User: The target is an archaeal DUF371 domain-containing protein: MEITIVGTGHKNINATHKTTLEITKEPYLTPTGDCIVGINIDKSMVDFSEEIREKIRSSDKIIVEIIVGDLKETIVGKGHKDLILNHPTDIVIRKSNFICPRTLIINADKSANDLNREIVERLKKGENLIFKIIIL

The starting nanobody, numbered sequentially along its chain, is: QVQLAESGGGLVQPGGSLRLSCSASGGTDSIRRMGWYRQAPGKQRELVASIGIIGKGGTNYADSVKGRFTISRDNVEKRVYLEMNNLKPEDTAVYYCNAVKGPYDYWGQGTQVTVSS

Predicted complex (target, then binder):
Amino acid sequence: MEITIVGTGHKNINATHKTTLEITKEPYLTPTGDCIVGINIDKSMVDFSEEIREKIRSSDKIIVEIIVGDLKETIVGKGHKDLILNHPTDIVIRKSNFICPRTLIINADKSANDLNREIVERLKKGENLIFKIIIL
Amino acid sequence: QVQLAESGGGLVQPGGSLRLSCSASGGTDSIRRMGWYRQAPGKQRELVASIGIIGKGGTNYADSVKGRFTISRDNVEKRVYLEMNNLKPEDTAVYYCNAVKGPYDYWGQGTQVTVSS
Repeated sequence: MEITIVGTGHKNINATHKTTLEITKEPYLTPTGDCIVGINIDKSMVDFSEEIREKIRSSDKIIVEIIVGDLKETIVGKGHKDLILNHPTDIVIRKSNFICPRTLIINADKSANDLNREIVERLKKGENLIFKIIIL
Repeated sequence: QVQLAESGGGLVQPGGSLRLSCSASGGTDSIRRMGWYRQAPGKQRELVASIGIIGKGGTNYADSVKGRFTISRDNVEKRVYLEMNNLKPEDTAVYYCNAVKGPYDYWGQGTQVTVSS
């Protein structure tokens, strides 16, 4: 099962946060948003079906792919039974096990700081981001 | 640390109105969004309404409250308000103010709203 979300880059994307990575529907980004790697996303967790939410909650392995042009970053984490998965604007990947209404997956192996810097530089130039969620 | 203080909860009859207020203090200069969540006993905390603090103040509402609730902001005082009209028993919950600053969420202590005949 796979969900594809499309967003855009922004000149203020720094991708320096050590424990989280975020994409958002919001069109604004200041330099203090150091976890945000994509803005203006076309859909968020509010748009998930309940079937998708249950598959995420029950999965011990979820793959997220971040694709910018011909470059790809792969992030692996897991779901949790307490994930809410209906936030209207924000989607957050966490290395920790912290759950809030914005959390998509926990115990991820990568955060914003771990992204390939070539991906980050292309995002800073405003290139589009594809965010794929692969549920096994 | 951002600190949030809610007020305005209470007991009201069905069809009634309440206005919640939340003030933010401490480290408020990078808050990007504020809003209201609610949690009924035995249920998950759910978004009620949010408003952008940066930019034009875009709003989001849960479907269950659209047309009945209105969120607004005062960026000078770092306050947000929730006007709740045509209240229903299913609106009964603890209402929490929320602020988003970078990757972090901050929460108030909550204010009880009870809608009962």

Nothing here is measured; every structure and effect on binding is a model's prediction.

Will S30G, V100I and G102D let the binder engage the target more strongly?

Model: No, about as strongly, by prediction. In the binder's CDR3, Asp102 gains a salt bridge to target Arg102 and Ile100 rests against that arginine, while CDR1's Gly30 gives up a faint contact. Binder Arg33 loses its salt bridge to target Asp90, and binder Tyr37 its hydrogen bond to target His87, perhaps cancelling the gains. The starting design remains the current lead.

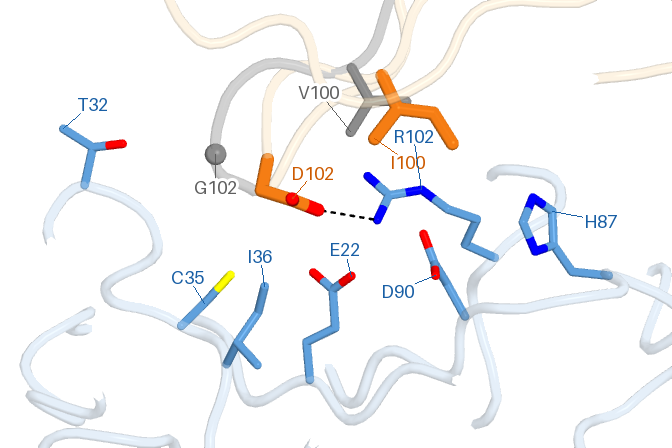
G102D and V100I near target Glu22, Cys35 and Arg102, with old side chains gray, new ones orange and target residues blue. Here and below, any dashes link polar atoms that lie close in one sampled model; a bond that most other predictions lack is treated as absent in the text.

User: Is G52S, V100I and Y104D a gain, a loss or neutral for binding?

Model: A predicted loss. Replacing CDR3's Tyr104 removes a hydrogen bond to target His17. Binder Arg33 also loses target Asp90, and framework Gln44 its hydrogen bond to the target backbone. The new packing by binder Ile100 and Pro103 apparently cannot compensate.

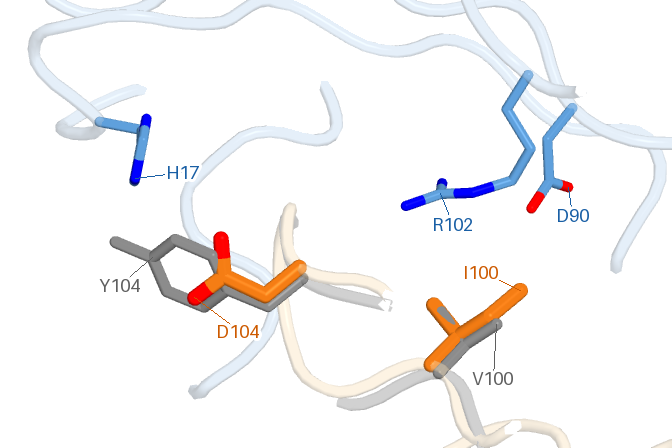
V100I and Y104D with target His17, Asp90 and Arg102.

User: Would dropping the design with S30E, G102S and P103W mean missing a better binder?

Model: No, predicted binding declines. In the current lead, binder Pro103 nestles against target His17 and Cys35, where tryptophan may be too bulky. This design cannot be placed reliably, so the cause is uncertain.

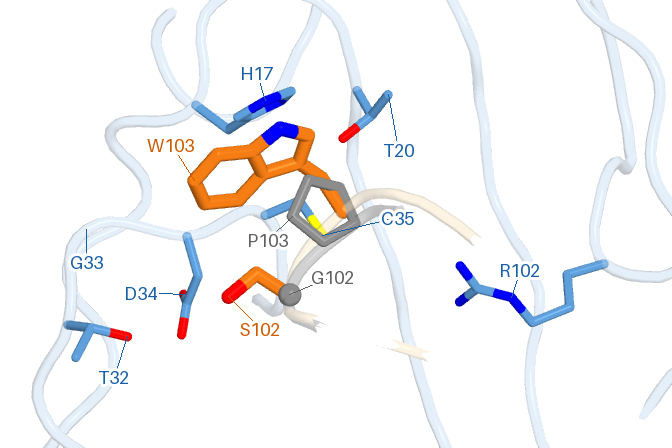
P103W and G102S with target His17, Thr20, Cys35 and Arg102.

User: Characterise the binding outcome of S30G, G52S and G102D.

Model: Improved binding is predicted, making this the current lead. Binder Asp102 pairs with target Arg102 and lies against Cys35, both of which glycine only grazed. That may outweigh the like charge of nearby target Glu22, and this time binder Arg33 keeps its bridge to target Asp90. Binder Gly30 and Ser52 make only light contact, though no substitution can be credited alone.

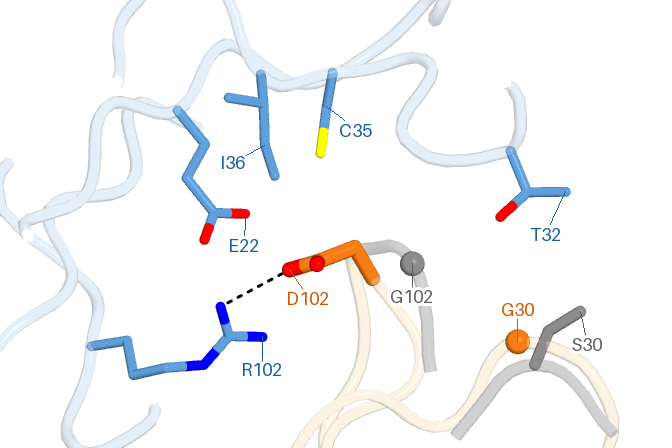
G102D and S30G with target Glu22, Thr32, Cys35 and Arg102.

User: Will R33K and S52Y strengthen the binder's hold?

Model: No, the modelled hold is far weaker, with no dependable pose. CDR1's Arg33 bridges target Glu26 and Asp90 and hydrogen-bonds to Thr89. Lysine keeps the charge but may not span that network, while tyrosine at CDR2's position 52 could crowd target Glu26.

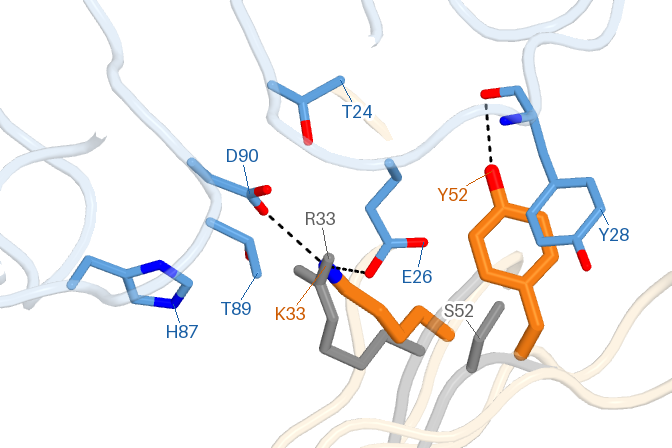
R33K and S52Y with target Glu26, Thr89 and Asp90.

User: Label V100I alone as gain, loss or neutral.

Model: Neutral in the prediction, so it is not adopted. The larger isoleucine leans on target Arg102, which valine hardly reaches. Binder Arg33, however, loses its bonds to target Thr89 and Asp90, plausibly an even trade.

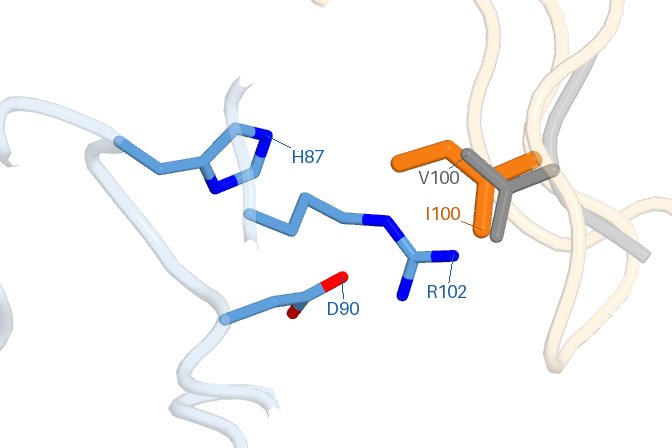
V100I with target His87, Asp90 and Arg102.

User: I'm tempted to drop G55A with Y104D. Would I miss a better binder?

Model: Yes, it is predicted to bind better and becomes the current lead. CDR2's Ala55 adds a methyl group against target Pro27, where glycine only brushed target Tyr28. Binder Tyr104 already lacks its hydrogen bond to target His17, so replacing it may now cost little. The pair gains even though binder Arg33 loses its bonds to target Thr89 and Asp90.

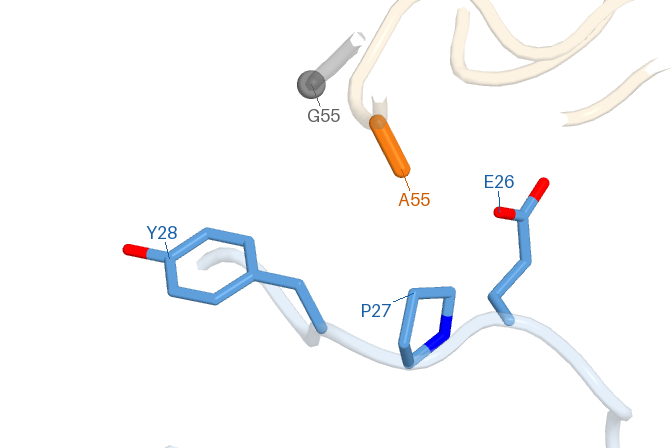
G55A with target Glu26, Pro27 and Tyr28.

User: How would you characterise binding with I54Q, P103W and D105P?

Model: Severely impaired, by prediction, and the design finds no clear placement. Proline cannot keep binder Asp105's salt bridge to target Arg102. The hydrophobic contact of binder Ile54 with target Tyr28, and the fit of binder Pro103 against target His17, probably suffer too.

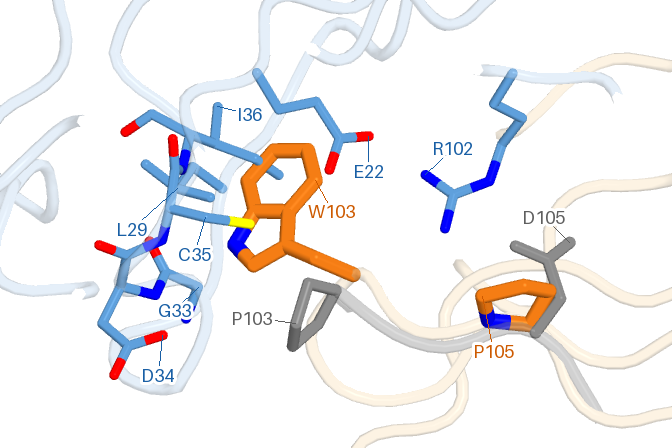
P103W and D105P laid onto the earlier design's pose, with target Glu22, Cys35 and Arg102.

User: Will R32F and R33Q let the binder engage more strongly?

Model: No, far less strongly, the model predicts. CDR1's Arg32 forms salt bridges with target Glu22, Glu26 and Asp90, and its neighbour Arg33 also pairs with Glu26. No trustworthy pose emerges, but neutral replacements would presumably leave this acidic patch without its partners.

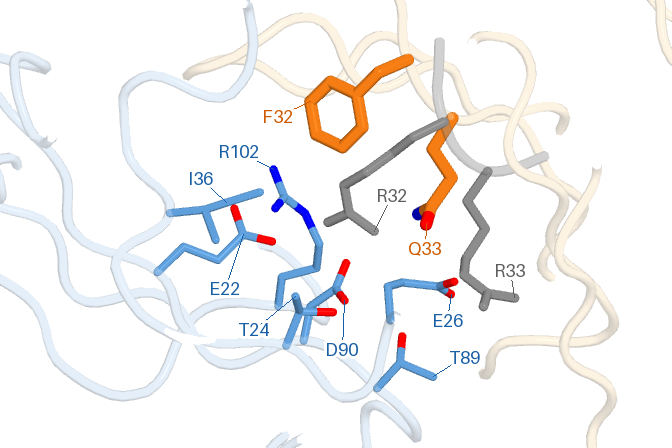
R32F and R33Q with target Glu22, Glu26 and Asp90.

User: Gain, loss or neutral for I54K, A55G and P103A?

Model: A computed loss. Binder Lys54 keeps contact with target Tyr28 but not the packing against Glu26, and binder Gly55 gives up target Pro27. Binder Ala103 fits, even adding a backbone hydrogen bond to target Arg94, but neighbouring Asp102 loses its salt bridge to target Arg102. Proline's rigidity may help position that aspartate.

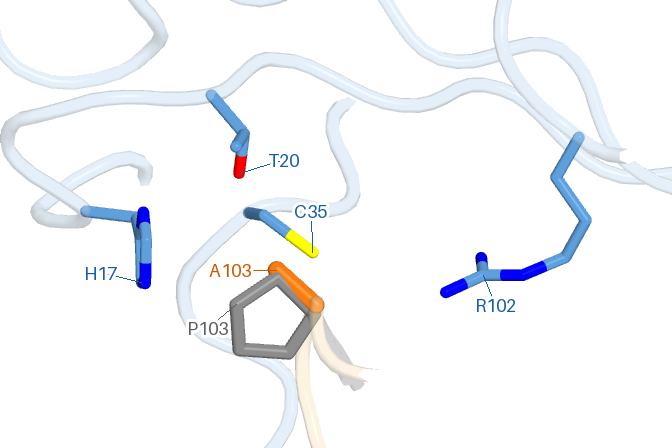
P103A with target His17, Thr20, Cys35 and Arg102.

User: Would skipping V100I on the current lead mean missing a better binder?

Model: Yes, keep it; predicted binding improves, and this becomes the current lead. Binder Ile100 again turns a marginal touch of target Arg102 into real packing, now with nothing lost elsewhere. The binder Arg33 bonds that disappeared with this substitution earlier are already absent, which may explain the different outcome.

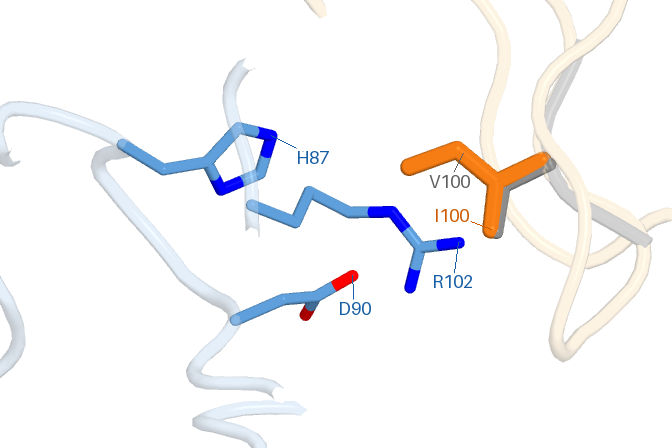
V100I with target His87, Asp90 and Arg102.

User: Characterise the outcome of R33H, I54A and D104E.

Model: Predicted binding is greatly impaired, with no settled pose. Histidine is shorter than binder Arg33 and mostly uncharged, so it probably forfeits the salt bridge to target Glu26. Alanine also offers target Tyr28 much less surface than binder Ile54 does.

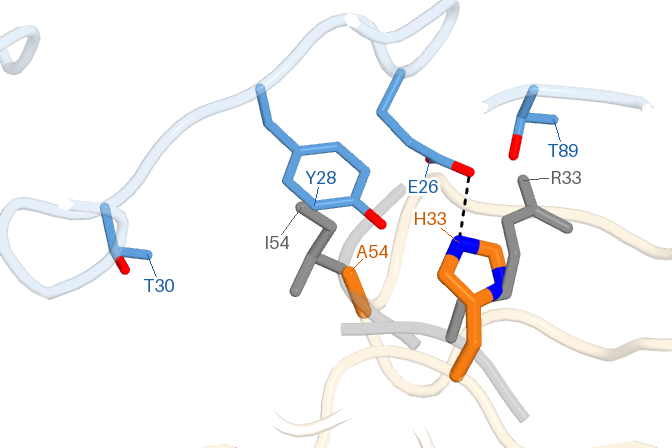
R33H and I54A with target Glu26, Tyr28 and Thr89.

User: Will G30I and P103N give stronger engagement?

Model: No, it is expected to be much weaker. Binder Pro103 sits against target His17, its backbone hydrogen-bonded to target Arg102, and asparagine may loosen that arrangement. Binder Gly30 only skims target Thr32, though isoleucine could distort CDR1. Without a reliable pose, both ideas are tentative.

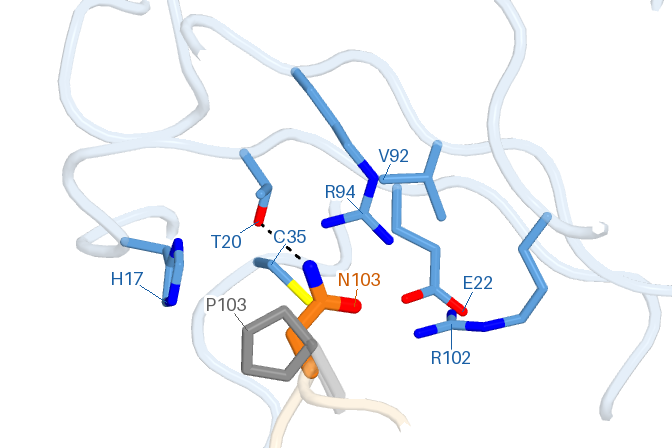
P103N with target His17, Thr20, Arg94 and Arg102.

User: Label R33N, D102W and D104K as gain, loss or neutral.

Model: A large predicted loss, and the binder's position is unresolved. Binder Arg33 and Asp102 lose the charges that pair them with target Glu26 and Arg102, respectively. Binder Lys104 might also repel that target arginine.

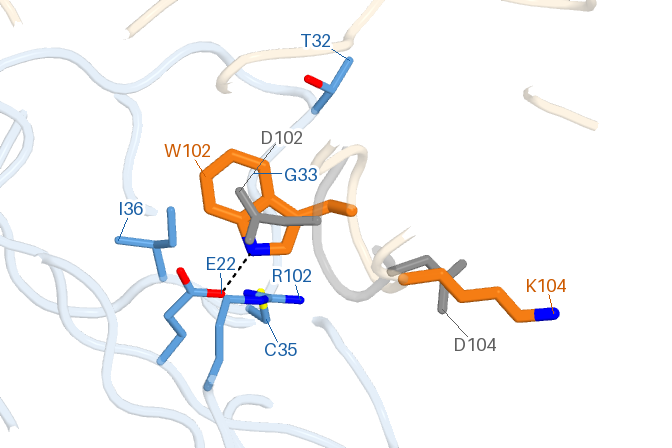
D102W and D104K with target Glu22, Cys35 and Arg102.

User: I'm tempted to leave out R32K with D105E. Would I lose a better binder?

Model: No, drop it; computed binding falls sharply although both charges are preserved. Binder Lys32 still bridges target Glu22 and Asp90 but loses Glu26. Binder Glu105 keeps the bridge to target Arg102 and adds packing. That suggests arginine's broad, branched tip matters at position 32, though neither substitution is isolated.

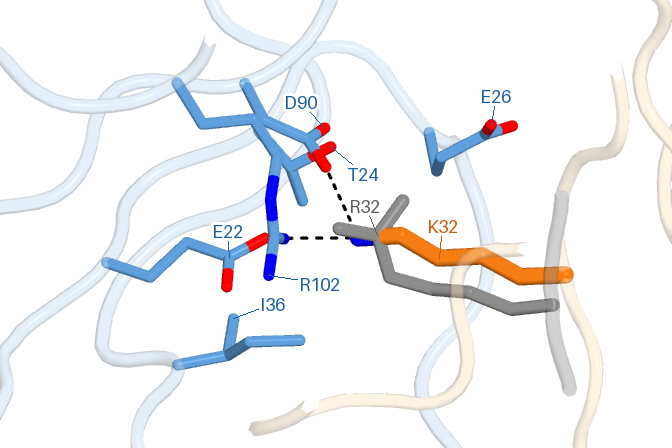
R32K with target Glu22, Glu26, Asp90 and Arg102.

User: What is the binding outcome of R33M, D102I and D104E?

Model: Heavily impaired, according to the model, which gives no firm pose. Methionine and isoleucine supply bulk without charge, so they cannot reproduce the salt bridges to target Glu26 and Arg102. Binder Asp104 has little contact to lose, making it a less likely cause.

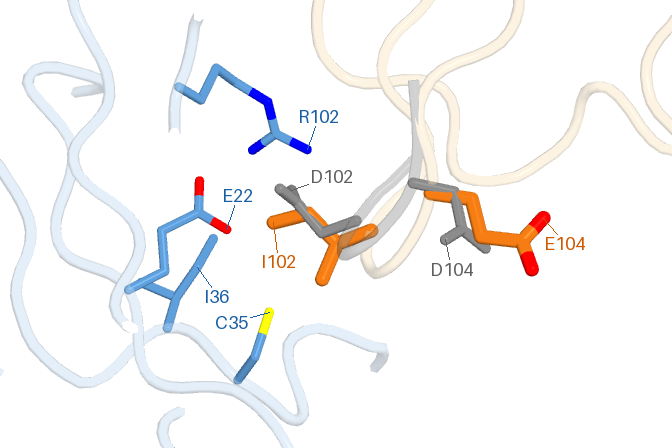
D102I and D104E laid onto the earlier design's pose, with target Glu22, Cys35 and Arg102.

User: Will R33G, I100Y and P103R let the binder engage more strongly?

Model: No, predicted engagement is far weaker, and placement is uncertain. Glycine removes binder Arg33's bridge to target Glu26. Tyrosine may be too large where binder Ile100 meets target Arg102, and replacing binder Pro103 with arginine could put a like charge beside that same residue.

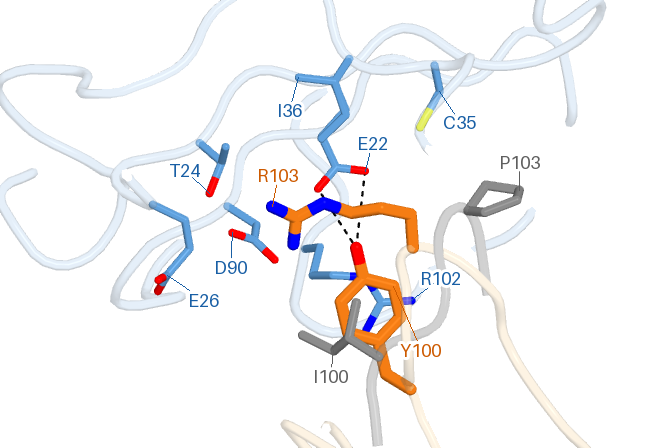
P103R and I100Y with target Glu22, Asp90 and Arg102.

User: Which design is best overall?

Model: The one carrying S30G, G52S, G55A, V100I, G102D and Y104D, which is predicted to bind far better than the start and has a confidently modelled interface: QVQLAESGGGLVQPGGSLRLSCSASGGTDGIRRMGWYRQAPGKQRELVASISIIAKGGTNYADSVKGRFTISRDNVEKRVYLEMNNLKPEDTAVYYCNAIKDPDDYWGQGTQVTVSS

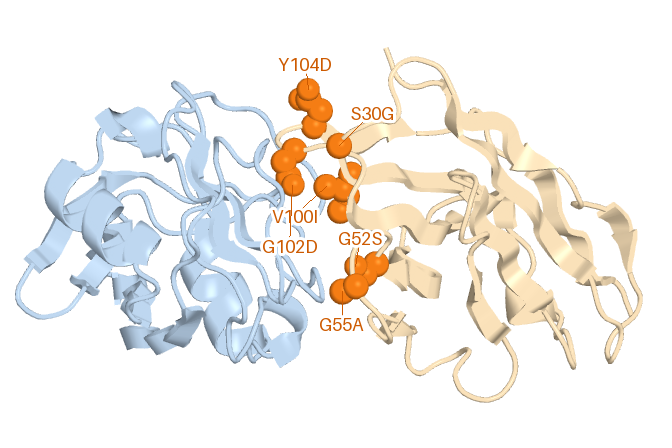
The final complex, with the target pale blue, the binder pale orange and side chains that differ from the start as orange spheres.

User: What does this target want from a binder?

Model: The predictions favor arginines at binder positions 32 and 33, facing the target's acidic Glu22, Glu26 and Asp90. In the final design, binder Ser52 adds a hydrogen bond to target Glu26. Around target Arg102, they favor aspartates at binder positions 102 and 105 for salt bridges, proline at 103, and isoleucine at 100, whose benefit depends on the surrounding sequence.

They also favor modest hydrophobic side chains in CDR2, with Ile54 against target Tyr28 and Ala55 against target Pro27. Framework Tyr37 and Trp107 cover target Pro101, and framework Leu47 and Asn60 cover target Pro88, though no design varies them.

Avoid replacing binder Arg32, Arg33, Ile54, Pro103 or Asp105. Every design that does so is predicted to bind worse, even when charge is conserved, although each carries several substitutions and the blame cannot be assigned to one.